User: The target is a cupin from Gammaproteobacteria, and the binder is a nanobody.

Target sequence: MAKPKNRADLPEGFTYRGTLPTDPNGVELMLEGWDAGTSEPPHCHPGDDMTVMSQGEMHVQFYVVENNKLVKDGPVEIYKQGETAYIRKGQIHSVNYVNTCKLVYVHNGAFDFIESELPMADDA

Starting nanobody: EVQLVESGGGVVQPGGSLRLSCAASGFTVGFSAMYWYRQAAGIERELIAYINAYGYIDYVDSVKGRFTISRDNSENTMYLQMNSLRAEDTGLYYCARSRIARYRGPPEESDIDHWGQGTLVTVSS

Here is the predicted structure of the unmutated complex.
């Protein structure tokens, strides 16, 4: 499946850079919307990213791996309009969109969503 | 209240085309993971295509190259363009929405929170 090609919806002044062949200093921006109550399961990304909230409230829970299980790493982080979440390459996190959210997602390299296969430590 | 209403089904000859619509209300199609399923008589319902909020699209192998999923956010409607129809494409076609955002792969059916009522497609000579 080829990557999406039409990025004409990027804000004026932003630079779109593809992943293949890629400029290693390039970034891709996505304009995203999520309905209230949508969640993302625990996952990570192959590159660093940041999310700028333009509307709504997004909750992020980070995880680490201990004994082949996912363990919550700190409290839920809460991001509201105008706030920015930073997620580093490989950081496992889950997301809840409390209300209708709009956001700008910025990442380097090829986008991927690497869902964790490990069980939660507290599920027992 | 969330509702999904399919339309565009009908009777068509092999090699023909149909365009299905899934009109949505109570949520925004462009902000959701949306799915097309079909169910032939005596068979379990199967996923055939999906589009997620990221715009990622995928199809099962049996329909690749023949079916095209799309959406029109101004009409809050998802579409399935079905070309080169075959007898095995006969069935009841459902649209569905998931509350779980995945990037790739089929949803777990437990993740589907709303189903349409279905529209019948019959491919016969």
């Amino acid at each position: 499946m080829a990557k999406p090609k039409n990025r004409a919806d990027l804000p004026e002044g932003f630079t779109y850079r593809g992943t293949l062949p890629t400029d290693p200093n390039g970034v891709e921006l996505m304009l995203e919307g999520w309905d209230a109550g949508t969640s993302e399961p625990p996952h990570c990304h192959p590159g660093d990213d940041m999310t700028v909230m333009s509307q709504g409230e997004m909750h992020v829970q980070f995880y680490v791996v201990e004994n082949n299980k996912l363990v919550k790493d700190g409290p839920v982080e809460i991001y509201k309009q105008g706030e920015t979440a930073y997620i580093r390459k490989g950081q496992i996190h889950s997301v809840n969109y409390v209300n209708t959210c709009k956001l700008v997602y910025v990442h380097n390299g090829a986008f991927d969503f690497i869902e964790s296969e490990l069980p939660m430590a507290d599920d027992a | 209240e969330v509702q999904l209403v399919e339309s565009g089904g009908g009777v068509v000859q092999p090699g023909g085309s149909l365009r299905l619509s899934c009109a949505a209300s109570g949520f925004t199609v462009g902000f959701s993971a949306m799915y097309w399923y079909r169910q032939a008589a005596g068979i379990e319902r199967e996923l055939i295509a999906y589009i997620n909020a990221y715009g990622y699209i995928d199809y099962v192998d049996s329909v690749k190259g023949r079916f095209t999923i799309s959406r029109d956010n101004s009409e809050n409607t998802m579409y399935l363009q079905m070309n080169s129809l075959r007898a095995e494409d006969t069935g009841l076609y459902y649209c569905a929405r998931s509350r779980i955002a995945r990037y790739r792969g089929p949803p777990e059916e437990s993740d589907i929170d709303h189903w349409g009522q279905g529209t019948l497609v019959t491919v016969s000579s």

Where is the site?

Reply: Mainly along the target's strands and loops from Met30 to Pro41, with Thr100 to Lys102 and a loop spanning Phe111 to Glu115. Numbering is sequential along each chain, with no antibody scheme. Every structure and outcome here is a computed prediction, not an experimental result.

User: Take that nanobody as the reference. Its Gly30 in CDR1 grazes target Gly33, and its Tyr103 in CDR3 rests against target Phe111 and Phe113. Does glycine 30 to glutamine with tyrosine 103 to arginine improve affinity?

Reply: No, predicted affinity drops, and no reliable pose emerges. Losing the aromatic packing is a plausible cause, though either substitution could contribute.

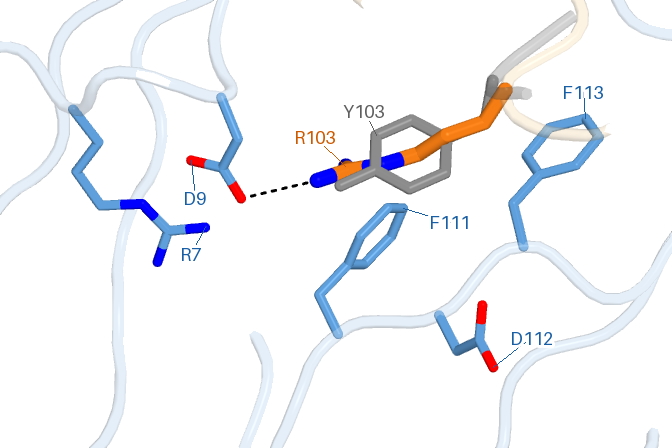
Tyrosine 103 to arginine near target Phe111, Asp112 and Phe113, with the old side chain gray, the new one orange and target residues blue. In every panel, a dashed line is a polar contact in that particular model; the text follows the consensus of the predictions, so the two can differ.

User: Judge tyrosine 103 to isoleucine alone, beside those same phenylalanines: does binding drop?

Reply: Yes, predicted binding drops, and the placement is uncertain. Hydrophobicity alone seems insufficient, perhaps because isoleucine lacks the ring's reach and flat face.

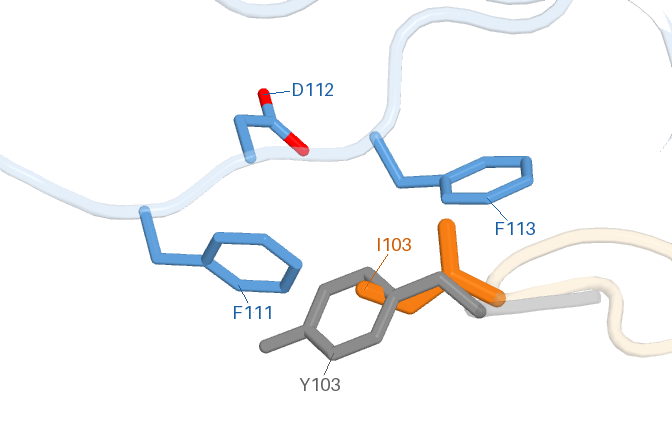
Tyrosine 103 to isoleucine, with target Phe111, Asp112 and Phe113.

User: Tyr54 in CDR2 contacts target Met30, Trp34 and Phe111, while Ile100 in CDR3 brushes target Ser39 and Pro41. Does tyrosine 54 to valine with isoleucine 100 to threonine strengthen, weaken or preserve binding?

Reply: Weakens it greatly, by this prediction, leaving no dependable pose. Both substitutions remove nonpolar surface, which may cost packing.

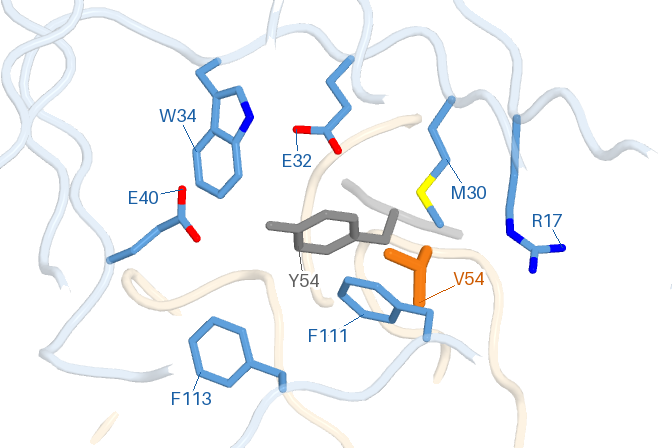
Tyrosine 54 to valine, with target Met30, Trp34 and Phe111.

User: Glu108 in CDR3 has no stable contact with the target. Can you tell me whether glutamate 108 to arginine improves affinity?

Reply: Yes, predicted affinity improves, and this mutant becomes the reference. Arg108 forms salt bridges with target Glu115 and Glu117, so a positive charge probably suits this acidic stretch. Elsewhere, binder Asn73 engages target Glu12 and binder Ile100 settles against target Pro41, while binder Phe31 loses its packing with target Trp34, Thr100 and Lys102.

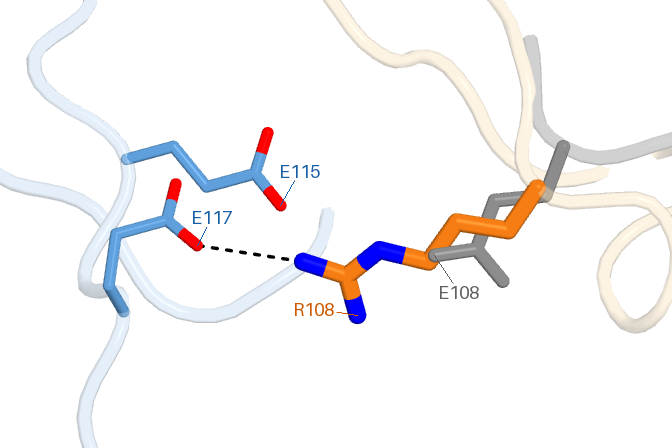
Glutamate 108 to arginine, with target Glu115 and Glu117.

User: Ala53 in CDR2 lightly touches target Pro11 and Trp34, and binder Tyr103 still meets the phenylalanine pair. Judge alanine 53 to leucine with tyrosine 103 to valine: does binding drop?

Reply: Yes, modelled binding drops sharply. Leu53 packs against target Pro11 and Trp34, but Val103 keeps only target Phe113, and binder Tyr54 loses target Trp34. The lost aromatic packing probably outweighs the gains.

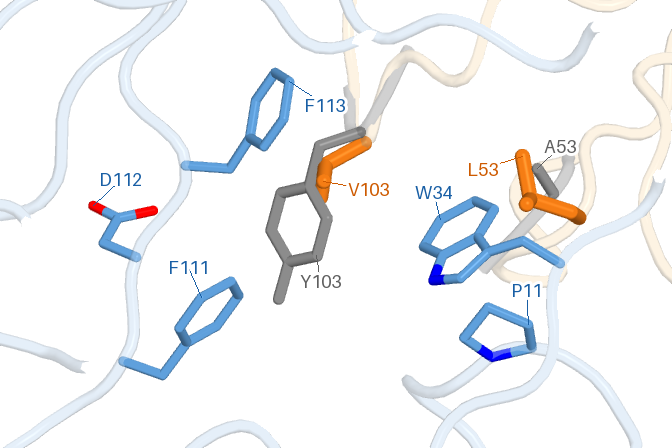
Tyrosine 103 to valine and alanine 53 to leucine, with target Pro11, Trp34, Phe111 and Phe113.

User: In the reference, Ser32 in CDR1 skims target Asp35, and binder Tyr54 lies against target Trp34 and Phe113. What is your best estimate for serine 32 to arginine with tyrosine 54 to arginine?

Reply: Binding strengthens, by this prediction, and both join the reference. The pose shifts. Arg32 makes a salt bridge with target Asp35, touches Thr38 and hydrogen bonds to the Ala36 backbone. Arg54 pairs with target Glu32 and Glu40 while lying against Trp34 and Phe111. Arginine plausibly fits because its long chain packs while its charged tip reaches the acids.

Binder Phe31 also regains target Trp34 and Thr100 and adds a backbone hydrogen bond with Asp35. Binder Thr28 and Asn73 lose their hydrogen bonds to the target.

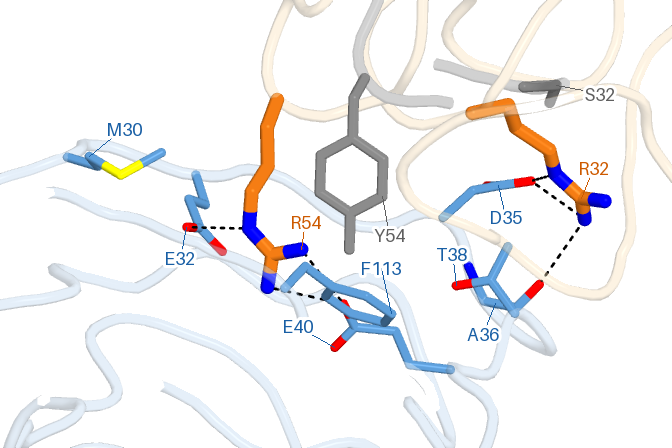
Tyrosine 54 to arginine and serine 32 to arginine, with target Glu32, Asp35, Ala36, Thr38 and Glu40.

User: Ala101 in CDR3 sits against target Trp34 and shares a backbone hydrogen bond with target Ser39. Does alanine 101 to lysine improve affinity?

Reply: No, predicted affinity falls steeply, with no trustworthy pose. The backbone pairing probably holds this position too close to the target for a long side chain.

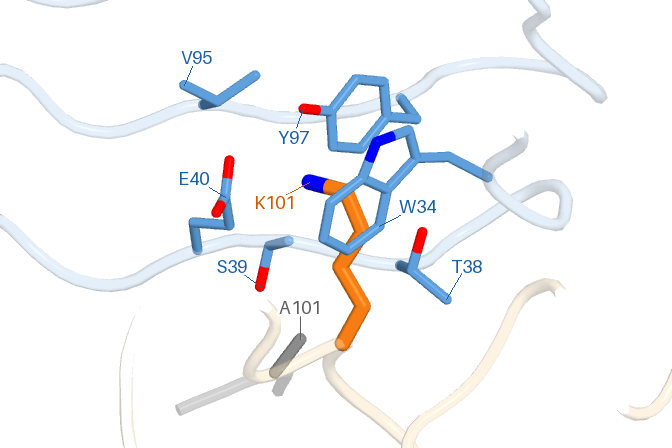
Alanine 101 to lysine, overlaid on the earlier pose, with target Trp34, Ser39 and Glu40.

User: Arg102 in CDR3 packs against target Glu115 and forms a salt bridge with it. Judge arginine 102 to phenylalanine: does binding drop?

Reply: Yes, computed binding drops a great deal, and the mutant cannot be placed reliably. A neutral ring cannot replace the charge pair, which likely explains the loss.

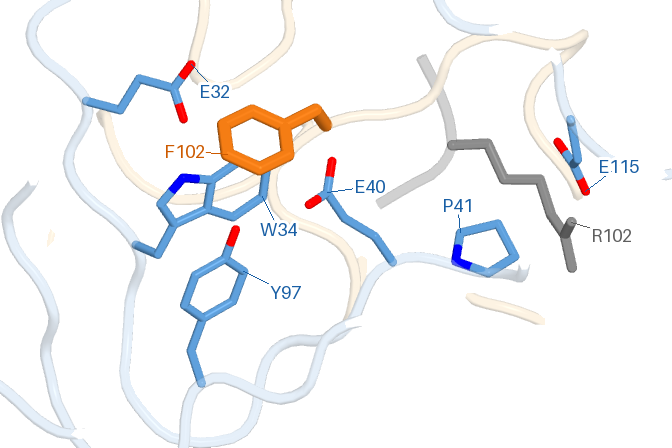
Arginine 102 to phenylalanine, overlaid on the earlier pose, with target Glu40, Pro41 and Glu115.

User: Thr28 in CDR1 now only grazes target Asp35. Would threonine 28 to tyrosine strengthen, weaken or preserve binding?

Reply: It weakens it severely, by this prediction, and no clear pose results. So slight a contact does not explain the loss.

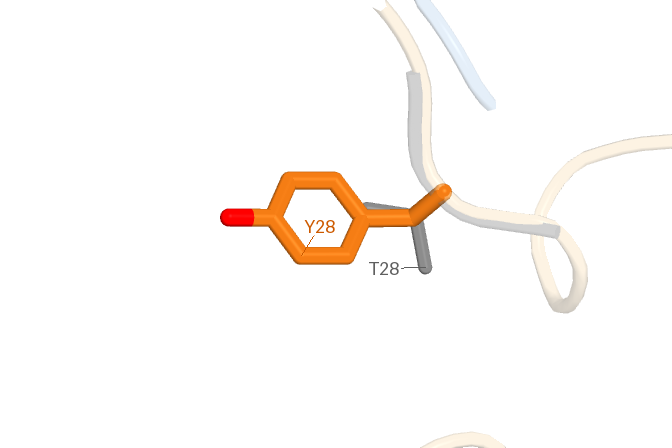
Threonine 28 to tyrosine, overlaid on the earlier pose, with no target residue close enough to draw.

User: In CDR1, Phe27 brushes target Asp35, while Phe31 nestles among target Gly33, Trp34, Asp35, Thr100 and Lys102. Does phenylalanine 27 to methionine with phenylalanine 31 to tryptophan improve affinity?

Reply: No, expected affinity is far lower, and the pose is uncertain. Tryptophan may overfill its niche, or methionine may support the loop less well.

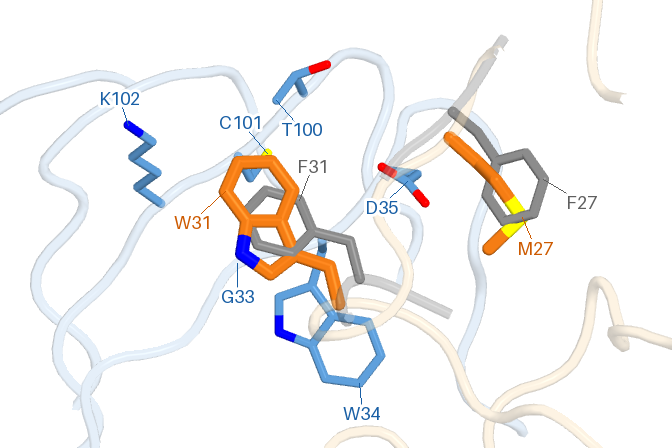
Phenylalanine 31 to tryptophan and phenylalanine 27 to methionine, with target Gly33, Trp34, Asp35, Thr100 and Lys102.

User: Binder Ala53 now rests on target Trp34, and Pro106 in CDR3 has no lasting target contact. Judge alanine 53 to valine with proline 106 to isoleucine: does binding drop?

Reply: No, predicted binding climbs, and both enter the reference. Val53 still meets target Trp34, and Ile106 finds no steady partner, so the contacts leave the gain unexplained. Valine may fill the space better, or replacing proline may relax CDR3.

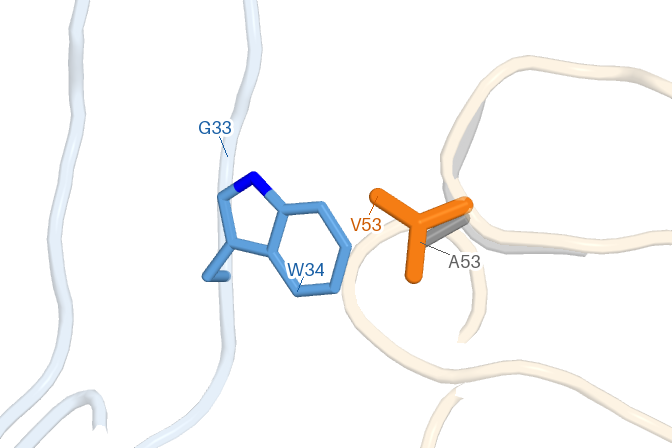
Alanine 53 to valine, with target Gly33 and Trp34.

User: What is your estimate for phenylalanine 27 to proline, where the binder only just reaches target Asp35?

Reply: Binding weakens greatly, as modelled, with no dependable pose. Phe27 may help shape CDR1, and proline would remove its ring while constraining the backbone.

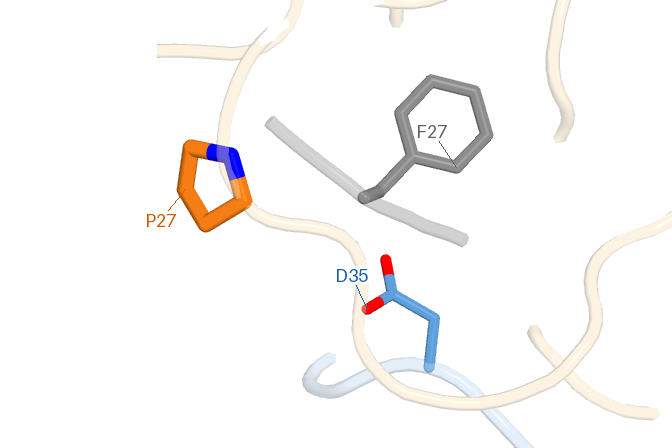
Phenylalanine 27 to proline, overlaid on the earlier pose, with target Asp35.

User: Binder Arg32 engages target Asp35, Ala36 and Thr38, and binder Tyr103 covers target Phe111 and Phe113. Does arginine 32 to glutamate with tyrosine 103 to valine improve affinity?

Reply: No, predicted affinity plunges, and the placement is unresolved. The new glutamate probably repels target Asp35, while valine gives up aromatic packing. Their shares cannot be separated.

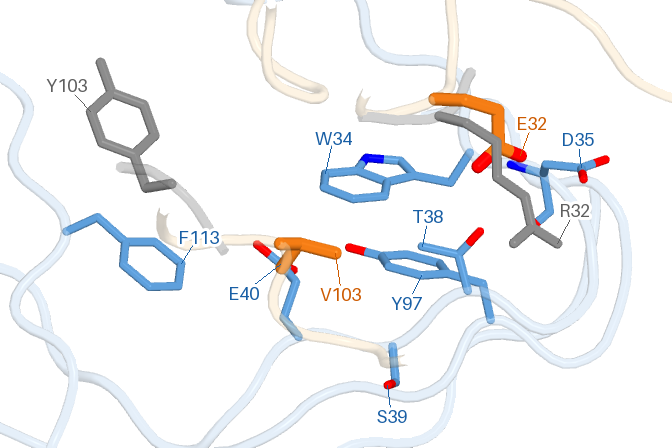
Arginine 32 to glutamate and tyrosine 103 to valine, overlaid on the earlier pose, with target Asp35, Thr38 and Phe113.

User: Judge arginine 102 to histidine with tyrosine 103 to arginine, at the contacts with target Glu115 and the phenylalanine pair: does binding drop?

Reply: Yes, computed binding drops heavily, without a reliable pose. Histidine is shorter and mostly neutral, and an arginine next door seems unable to make up for the lost charge and ring.

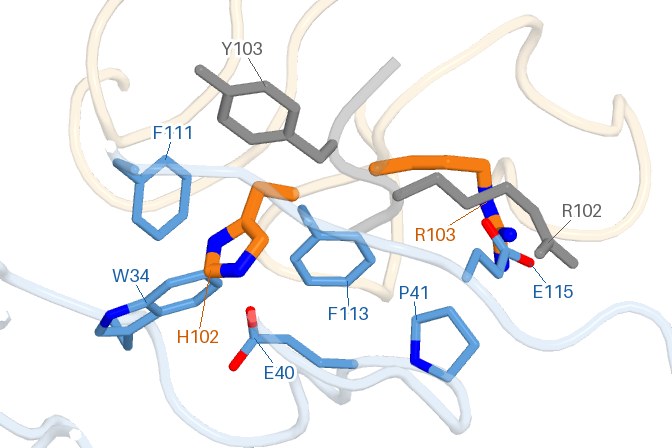
Tyrosine 103 to arginine and arginine 102 to histidine, overlaid on the earlier pose, with target Phe111, Phe113 and Glu115.

User: Arg99 in CDR3 pairs backbone to backbone with target Ser39, and binder Arg102 bridges to target Glu115. Does arginine 99 to phenylalanine with arginine 102 to lysine strengthen, weaken or preserve binding?

Reply: Weakens it greatly, by this prediction. Yet Phe99 keeps the backbone bond and Lys102 the salt bridge, so the contacts offer no explanation. Less positive charge facing an acidic site is one possibility.

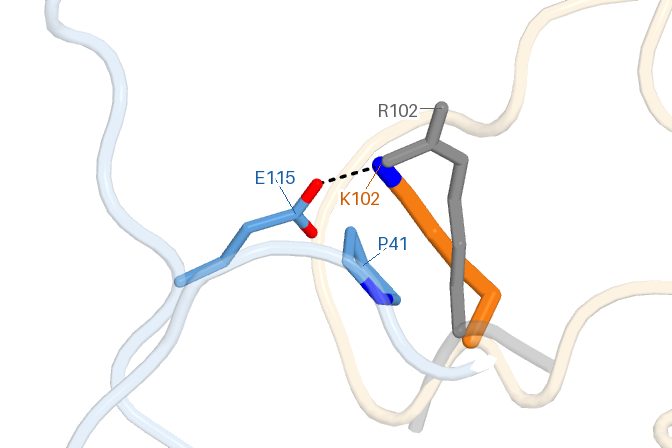
Arginine 102 to lysine, with target Pro41 and Glu115.

User: Binder Arg32 and Arg102 pair with target Asp35 and Glu115, respectively. Does arginine 32 to serine with arginine 102 to phenylalanine improve affinity?

Reply: No, predicted affinity drops sharply, and no convincing pose appears. Neither replacement can form a salt bridge. Phe102 is already very costly alone, so this says little about Ser32.

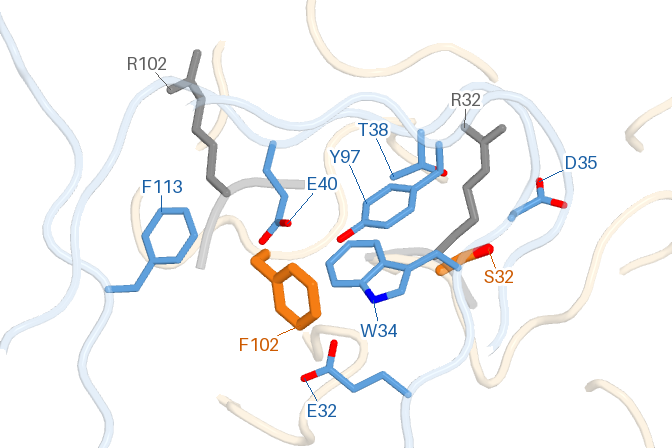
Arginine 102 to phenylalanine and arginine 32 to serine, overlaid on the earlier pose, with target Trp34, Asp35, Thr38 and Glu40.

User: Binder Arg54 bridges to target Glu32 and Glu40 and lies against Trp34 and Phe111. Judge arginine 54 to tyrosine: does binding drop?

Reply: Yes, modelled binding drops steeply. Tyr54 keeps both aromatic contacts but loses the salt bridges, and binder Arg104 loses its hydrogen bond to the backbone of target Phe113. This reversal isolates position 54 and suggests that its charge matters beyond packing.

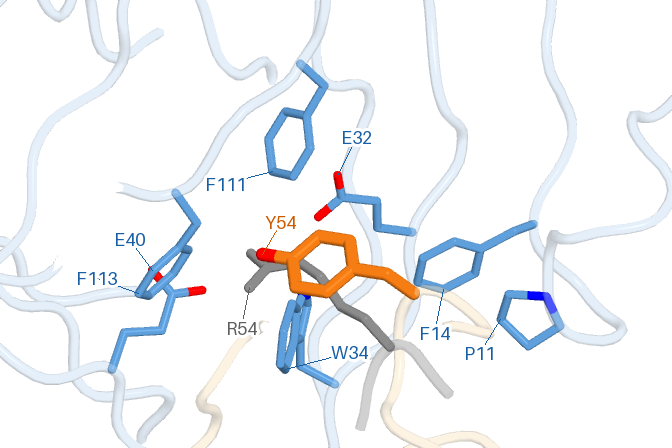
Arginine 54 to tyrosine, with target Glu32, Trp34, Glu40 and Phe111.

User: Which design is best overall?

Reply: The one combining serine 32 to arginine, alanine 53 to valine, tyrosine 54 to arginine, proline 106 to isoleucine and glutamate 108 to arginine. It is predicted to bind far better than the start, with a confidently modelled interface.

Final nanobody: EVQLVESGGGVVQPGGSLRLSCAASGFTVGFRAMYWYRQAAGIERELIAYINVRGYIDYVDSVKGRFTISRDNSENTMYLQMNSLRAEDTGLYYCARSRIARYRGIPRESDIDHWGQGTLVTVSS

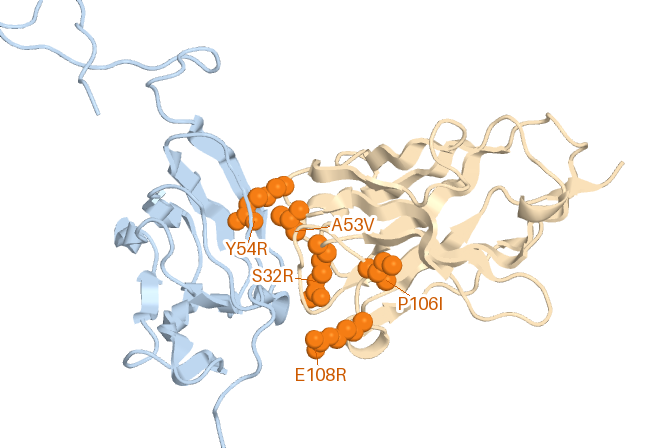
The whole final complex, with the target pale blue, the binder pale orange and side chains that differ from the start as orange spheres.

User: What does this target want from a binder?

Reply: The predictions favor arginines facing its acids, around snug packing on its aromatic residues. Binder Arg54 pairs with target Glu32 and Glu40, binder Arg32 and Arg97 with target Asp35, binder Arg102 with target Glu115, and binder Arg104 with target Asp112. Arginine is also favored at binder position 108, although its salt bridges are not among the final design's main contacts.

For packing, they favor binder Phe31, Val53 and a small Ala101 around target Trp34, binder Ile100 on target Pro41, and binder Tyr103 across target Phe111 and Phe113. The binder's backbone at 99 and 101 pairs with target Ser39. The gains with binder Arg32, Val53 and Ile106 come only from paired substitutions, so their individual value is uncertain.

On the binder, the predictions argue against removing the charge at 54 or 102, putting a long side chain at 101, or giving up the ring at 103. They also disfavor proline at 27 and tyrosine at 28, even though those positions hardly touch the target.